Client: The target is the addiction module toxin RelE from Alphaproteobacteria: MRIAWSPSALRDFARIYDYISAFNPMAACEMAERLRDAADSLRDFPERGRPIAQGRRELPVIWPYVIRYRIKEATVQILRVRHGRQHPLS

The starting nanobody is: QVQLVESGGGMVQPGGSLRLSCAASGFNSKFTFMSWVRRAPGKGPEWVSSILGLLGVTLYADSVKGRFTISRDNAKNTLYLQMNSLKPEDTALYYCAKENFDFEEEFTDWGQGTQVTVSS

Backbone model:
Amino acid sequence: MRIAWSPSALRDFARIYDYISAFNPMAACEMAERLRDAADSLRDFPERGRPIAQGRRELPVIWPYVIRYRIKEATVQILRVRHGRQHPLS
Amino acid sequence: QVQLVESGGGMVQPGGSLRLSCAASGFNSKFTFMSWVRRAPGKGPEWVSSILGLLGVTLYADSVKGRFTISRDNAKNTLYLQMNSLKPEDTALYYCAKENFDFEEEFTDWGQGTQVTVSS
């Protein structure tokens, strides 16, 4: 399957990196690589994330960050990278 | 300290090619949005292309799609813009830019620019 990053997800990624990098550049690089690797794993395992509303899925990366995505045709669409403390159930 | 130094500009005839370089220091450009922005004489800035190296994402303005290619050399921390099929409209001062997404504001770090002149 292909991976496609939405504009919103790209902005989320950049913001998370910049935020962490202000405090700990090494941790920011490590987080960015984990986000990339988690998203890339969805090429072969698109169903690993838990289903959520509106046909979307969430994949935990490292607490508190999750990848929100949708499977459409042969493409995994990365929709958002979110802070998990903002879960709908909390 | 963020520093961006562009090079590779020059004069070229229409249909020609140039490759611009931007040497980055003070940060790892693999992890950030890096952009090329150009300013034609008497005009405001025009976004040309961006890359987010870690994710392998490249973006292009419609006016340059199919003619320009943005890329990076990770070992050299250097950004490139390969410009093919150049047109007189491409004449501009080309800037390398680092896009920042601060919590309260977004801002751009700029290089000094390199001149590209396309004329017969």

Consultant: All structures and binding outcomes here are computed predictions, not measurements.

Client: Numbering sequentially along each chain, the first trial makes the binder replacements F31L and F33H. What is their impact on binding strength?

Consultant: Predicted strength decreases sharply. In the starting binder, Phe31 in CDR1 lies against the target's Tyr17, Cys29, Ala32 and Glu33, while Phe33 meets target Leu10. The variant has no reliable bound position. A smaller leucine and a more polar histidine may cover this largely nonpolar surface less well, though their effects can't be separated.

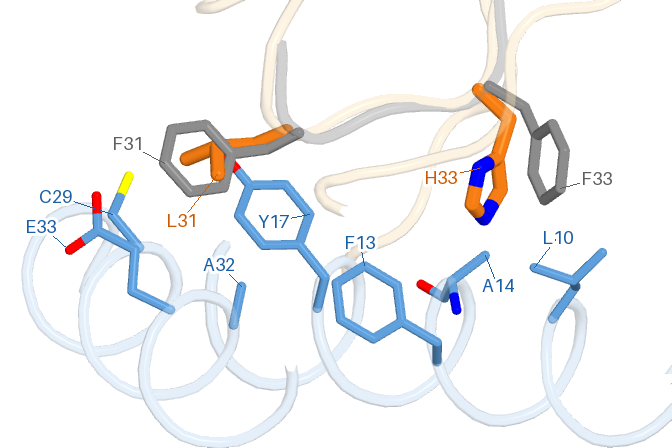
F31L and F33H are overlaid on the earlier pose near target Leu10, Tyr17 and Cys29, with old side chains gray, new ones orange and target residues blue. In every panel, a dashed line is a polar contact in that particular model; the description keeps to bonds found in a majority of the models.

Client: What happens to binding with V57I and E106W?

Consultant: It likely goes far down. Binder Val57 touches the target's Trp5 and Leu10, and binder Glu106 forms a salt bridge with target Arg11. No dependable complex emerges afterward. Tryptophan cannot keep that charge pairing, and isoleucine may crowd the valine's spot.

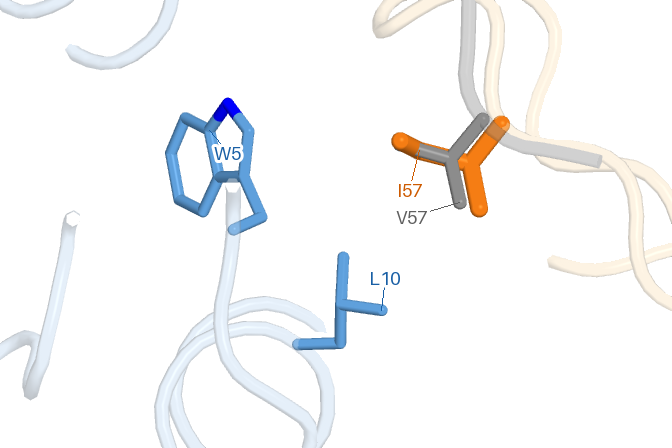
V57I is shown beside target Trp5 and Leu10.

Client: Suppose someone swaps in L54I and V57Q. Is that an upgrade?

Consultant: No, a predicted downgrade. Binder Ile54 keeps the leucine's contacts with target Phe13, Ala32, Glu33 and Arg36, and binder Gln57 still reaches target Trp5 and Leu10. However, the binder's Lys30 now sits near the target's Arg36. That repulsion, the altered branching or a polar amide against greasy neighbors could be responsible.

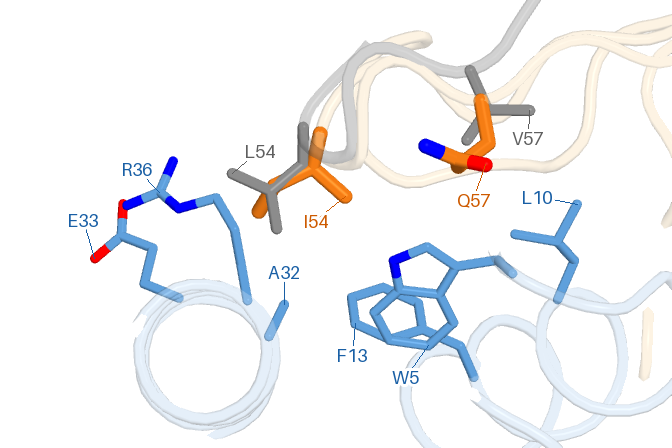
L54I and V57Q appear with target Trp5, Leu10, Phe13 and Arg36.

Client: Identify the impact of L55M with F101I.

Consultant: Computed binding strength decreases greatly. Binder Leu55 in CDR2 rests against target Trp5, Phe13 and Arg36. Binder Phe101 in CDR3 lies along a target helix at Arg11, Ala14 and Arg15, its backbone hydrogen-bonded to target Asp18. The variant can't be placed with confidence. Isoleucine may be a poor substitute for a flat ring, and flexible methionine may fit less snugly.

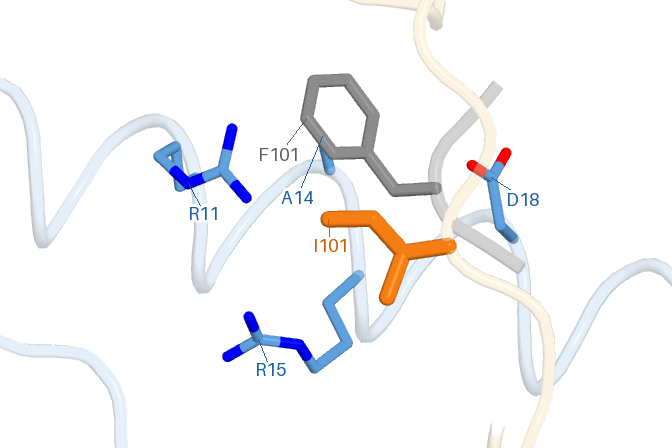
F101I is shown with target Arg11, Ala14, Arg15 and Asp18.

Client: What happens in the F101Y and E106W variant?

Consultant: Binding is expected to fall steeply, with no trustworthy arrangement of the partners. Both original binder residues engage target Arg11, one by packing and the other by charge, so adding bulk while removing the acid may disrupt that shared contact.

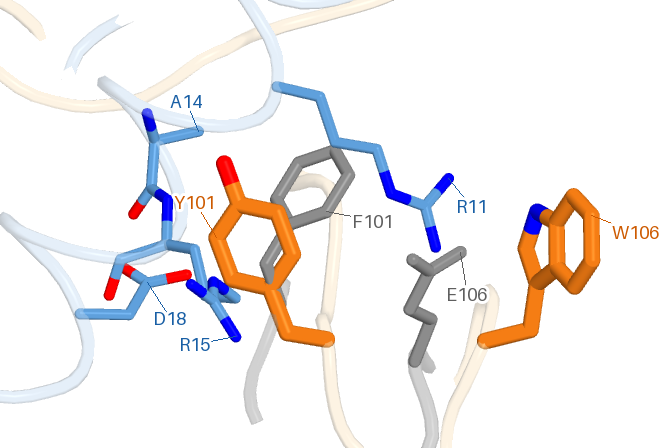
F101Y and E106W are superimposed on the earlier pose by target Arg11 and Arg15.

Client: Would L54F with L55N be an upgrade?

Consultant: No, a large modelled downgrade, leaving the binding geometry uncertain. Both binder leucines originally lean on target Phe13. Phenylalanine may be too bulky at 54, while asparagine at 55 offers little nonpolar surface to the target's aromatic rings.

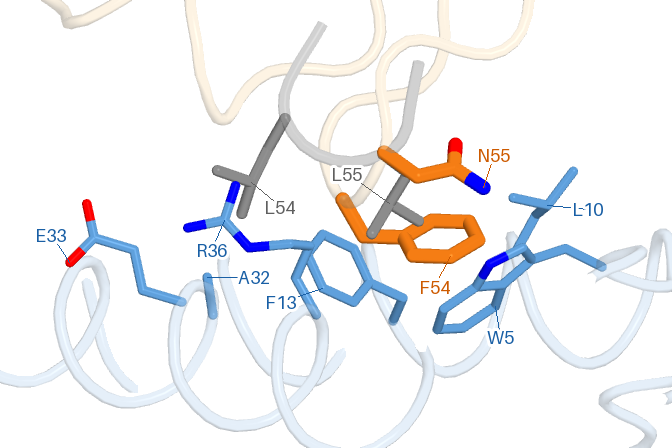
L54F and L55N are laid over the earlier pose near target Trp5, Phe13 and Arg36.

Client: How do V57T and F103D affect binding strength?

Consultant: It decreases markedly in the prediction, and no clear binding mode remains. Threonine brings a hydroxyl where binder Val57 meets target Trp5 and Leu10, which may be costly. Binder Phe103 has no consistent target contact, so lost contacts don't explain any part its replacement plays.

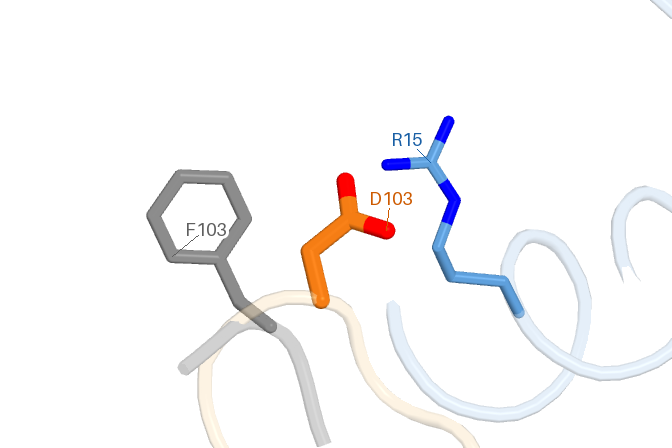
F103D is overlaid on the earlier pose near target Arg15.

Client: What happens with L55Q and F101A?

Consultant: Predicted binding goes far down, without a settled pose. Glutamine puts a polar group where binder Leu55 meets target Trp5 and Phe13, and alanine removes the ring covering target Arg11, Ala14 and Arg15. Either plausibly weakens the packing.

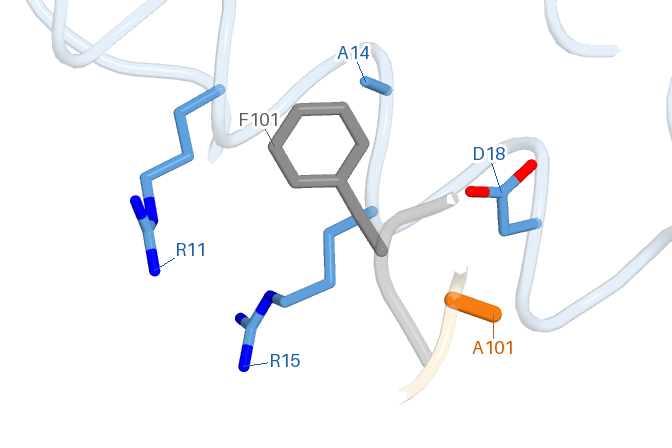
F101A is set on the earlier pose with target Arg11, Ala14, Arg15 and Asp18.

Client: Suppose L52Y and F101Y go in. An upgrade?

Consultant: No, a severe predicted downgrade. Binder Tyr52 still touches target Phe13, and binder Tyr101 keeps the phenylalanine's contacts, including the backbone hydrogen bond. But binder Thr32 loses target Tyr17, and binder Leu54 loses target Glu33. The larger side chains may shift the binder enough to loosen other parts of the interface.

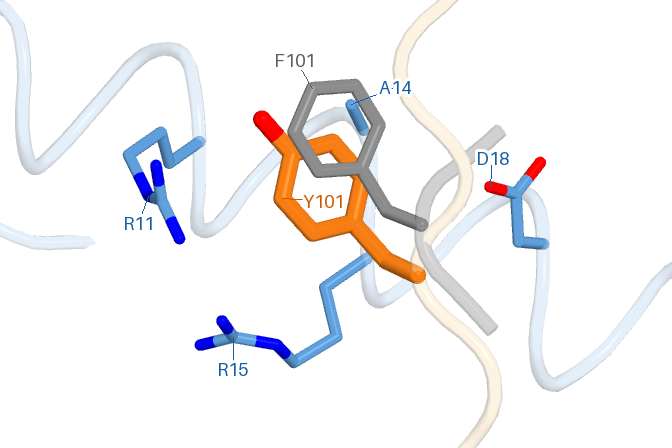
F101Y appears beside target Arg11, Ala14, Arg15 and Asp18.

Client: Identify the impact of E99I and N100S.

Consultant: Modelled binding strength decreases sharply, and the complex becomes ill defined. Binder Glu99 and Asn100 only graze target Asp18, so direct contacts explain little. The replacements might disturb the shape of CDR3 next to binder Phe101.

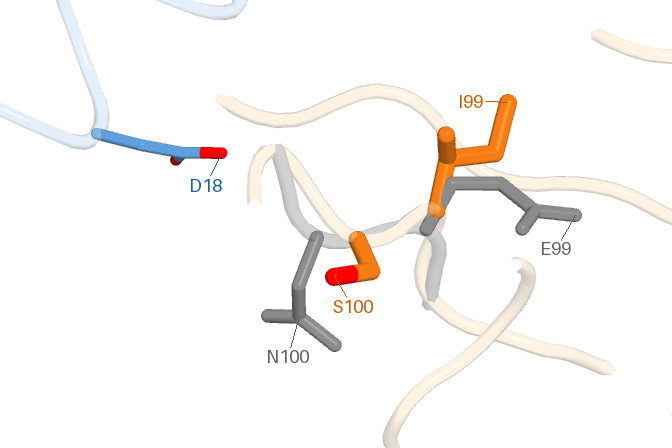
E99I and N100S are superimposed on the earlier pose near target Asp18.

Client: What becomes of binding with L54D and F101H?

Consultant: It likely drops a long way, with no credible docking predicted. Aspartate puts a charge where binder Leu54 meets the target's nonpolar Phe13 and acidic Glu33. Histidine offers the target helix a smaller, more polar ring than binder Phe101. Both could hurt.

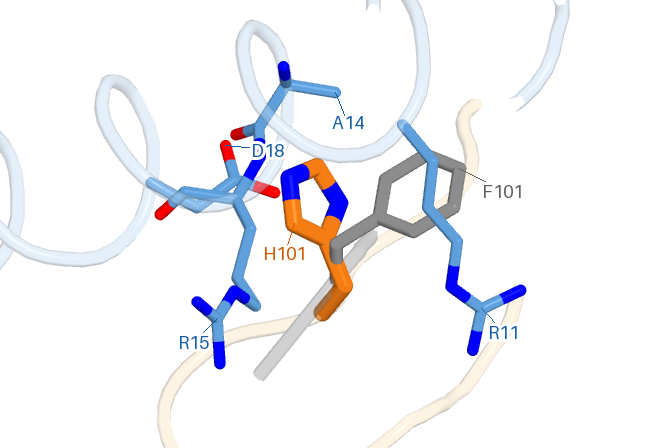
F101H is overlaid on the earlier pose by target Arg11, Ala14, Arg15 and Asp18.

Client: Would swapping in G53S and N100S be an upgrade?

Consultant: No, more of a wash in the predictions, so the starting design remains the running best. Binder position 53 has no stable target contact either way, and position 100 loses its faint touch on target Asp18. Binder Leu54 loses target Glu33, binder Phe101 loses target Ala14 and Arg15, and binder Lys30 approaches target Arg36. These changes look unfavorable and don't explain the even result.

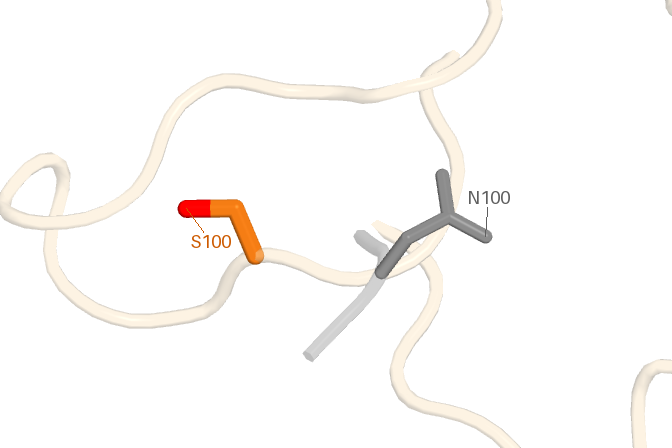
N100S is shown with the old binder laid onto the new pose and no target residue close enough to draw.

Client: What is the impact of N28P and D102R?

Consultant: Predicted binding strength increases, and this becomes the running best. Neither original residue holds a target contact, whereas binder Pro28 brushes target Tyr17 and Cys29, and binder Arg102 just reaches target Asp18. Proline may stiffen CDR1, and arginine may suit the nearby acid better than aspartate does. Neither can be credited alone.

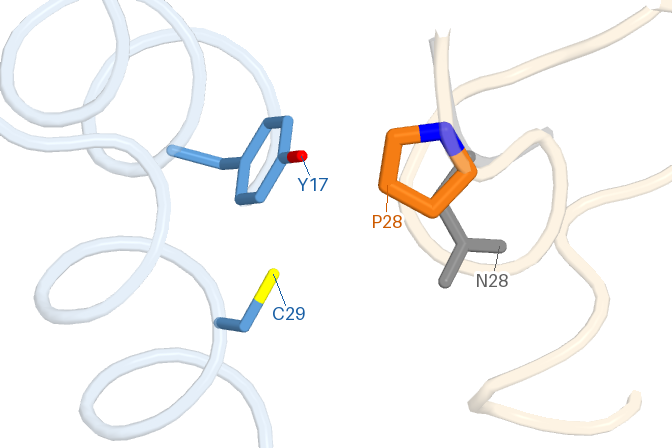
N28P is shown beside target Tyr17 and Cys29.

Client: On that design, what happens with L52I and F101R?

Consultant: Binding is expected to go far down, with no reliable placement. Arginine puts a positive charge where binder Phe101 lies against target Arg11 and Arg15, probably causing repulsion. Isoleucine may also spoil the fit that binder Leu52 has with target Phe13.

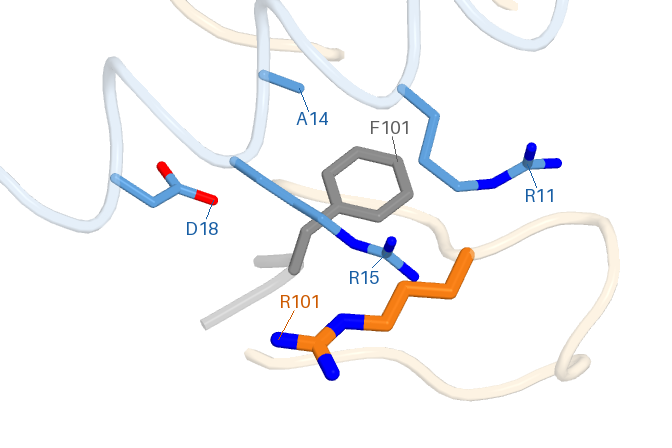
F101R is laid over the earlier pose near target Arg11, Ala14, Arg15 and Asp18.

Client: Suppose someone swaps in P28W and F101Y. Is that an upgrade?

Consultant: No, a computed downgrade. Binder Trp28 loses the proline's light contact with target Tyr17 and Cys29, while binder Tyr101 preserves the phenylalanine's contacts. Losing proline may matter. Every trial containing F101Y has also fared worse, though always alongside another replacement.

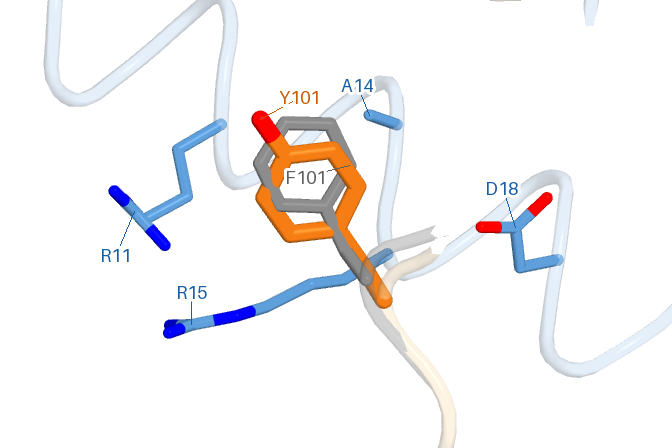
F101Y is drawn with target Arg11, Ala14, Arg15 and Asp18.

Client: Identify the impact of F33I and N100S.

Consultant: Modelled binding strength increases, and both join the running best. Binder Phe33 touches target Leu10 and Ala14 in the preceding design, and Ile33 adds target Arg11. Binder Leu52 picks up target Leu10, binder Val57 regains target Trp5, and binder Lys98 forms a salt bridge with target Asp18, although binder Phe31 loses target Glu33. Binder Ser100, like the asparagine, only skims target Asp18. A smaller hydrophobic residue at 33 may let the surfaces settle together, but this trial doesn't isolate it.

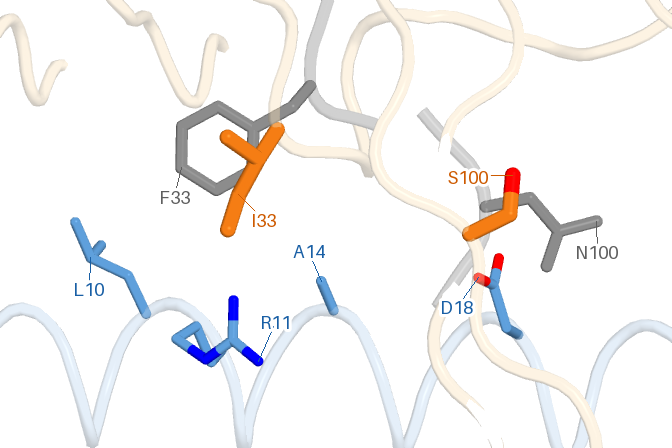
F33I and N100S appear with target Leu10, Arg11, Ala14 and Asp18.

Client: What happens to binding with T32S and F103G?

Consultant: It likely goes up, and both replacements are kept. Binder Ser32 gives up the threonine's contact with target Tyr17, while binder Gly103 lightly touches target Arg15, where the phenylalanine has no lasting contact. That hardly explains the predicted gain, though glycine might let CDR3 adopt a more comfortable shape.

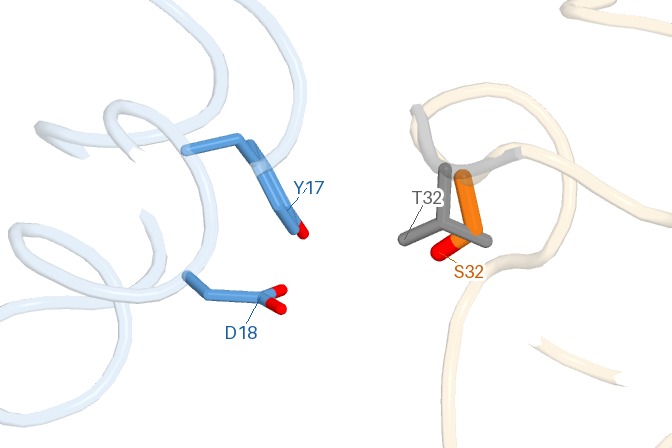
T32S is shown near target Tyr17 and Asp18.

Client: Which design is best overall?

Consultant: The one carrying N28P, T32S, F33I, N100S, D102R and F103G. It is predicted to bind far better than the start, with a confidently modelled interface: QVQLVESGGGMVQPGGSLRLSCAASGFPSKFSIMSWVRRAPGKGPEWVSSILGLLGVTLYADSVKGRFTISRDNAKNTLYLQMNSLKPEDTALYYCAKESFRGEEEFTDWGQGTQVTVSS

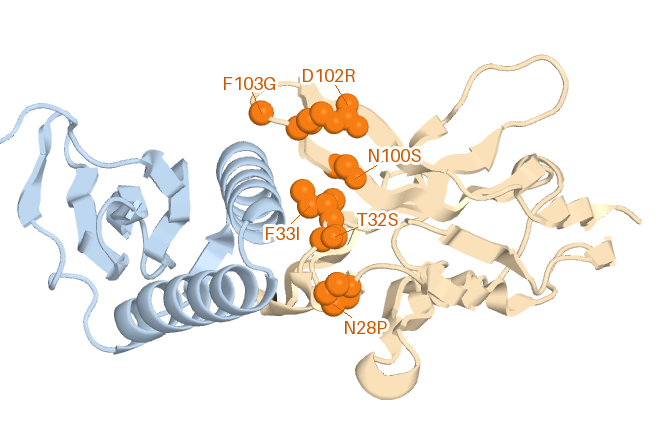
The whole final complex shows the target in pale blue, the binder in pale orange and side chains that differ from the start as orange spheres.

Client: What does this target want from a binder?

Consultant: The predictions favor a closely fitted hydrophobic surface. In CDR1, that means an aromatic Phe31 against target Tyr17, Cys29 and Ala32, and an aliphatic Ile33 against target Leu10, Arg11 and Ala14. In CDR2, it means Leu52, Leu54 and Leu55 around target Phe13, with a compact Val57 on target Trp5 and Leu10. In CDR3, it means Phe101 across target Arg11, Ala14 and Arg15, with its backbone bonded to target Asp18.

They disfavor polar, charged or bulkier residues in that CDR2 cluster, replacing binder Phe101, and trading binder Glu106 for tryptophan. Even conservative changes to the cluster appear only in variants that fare worse. Apart from position 33, the gains come with changes at the rim, such as the binder's Pro28, Arg102 and Gly103. Because the replacements come in pairs, each single-position preference remains an inference.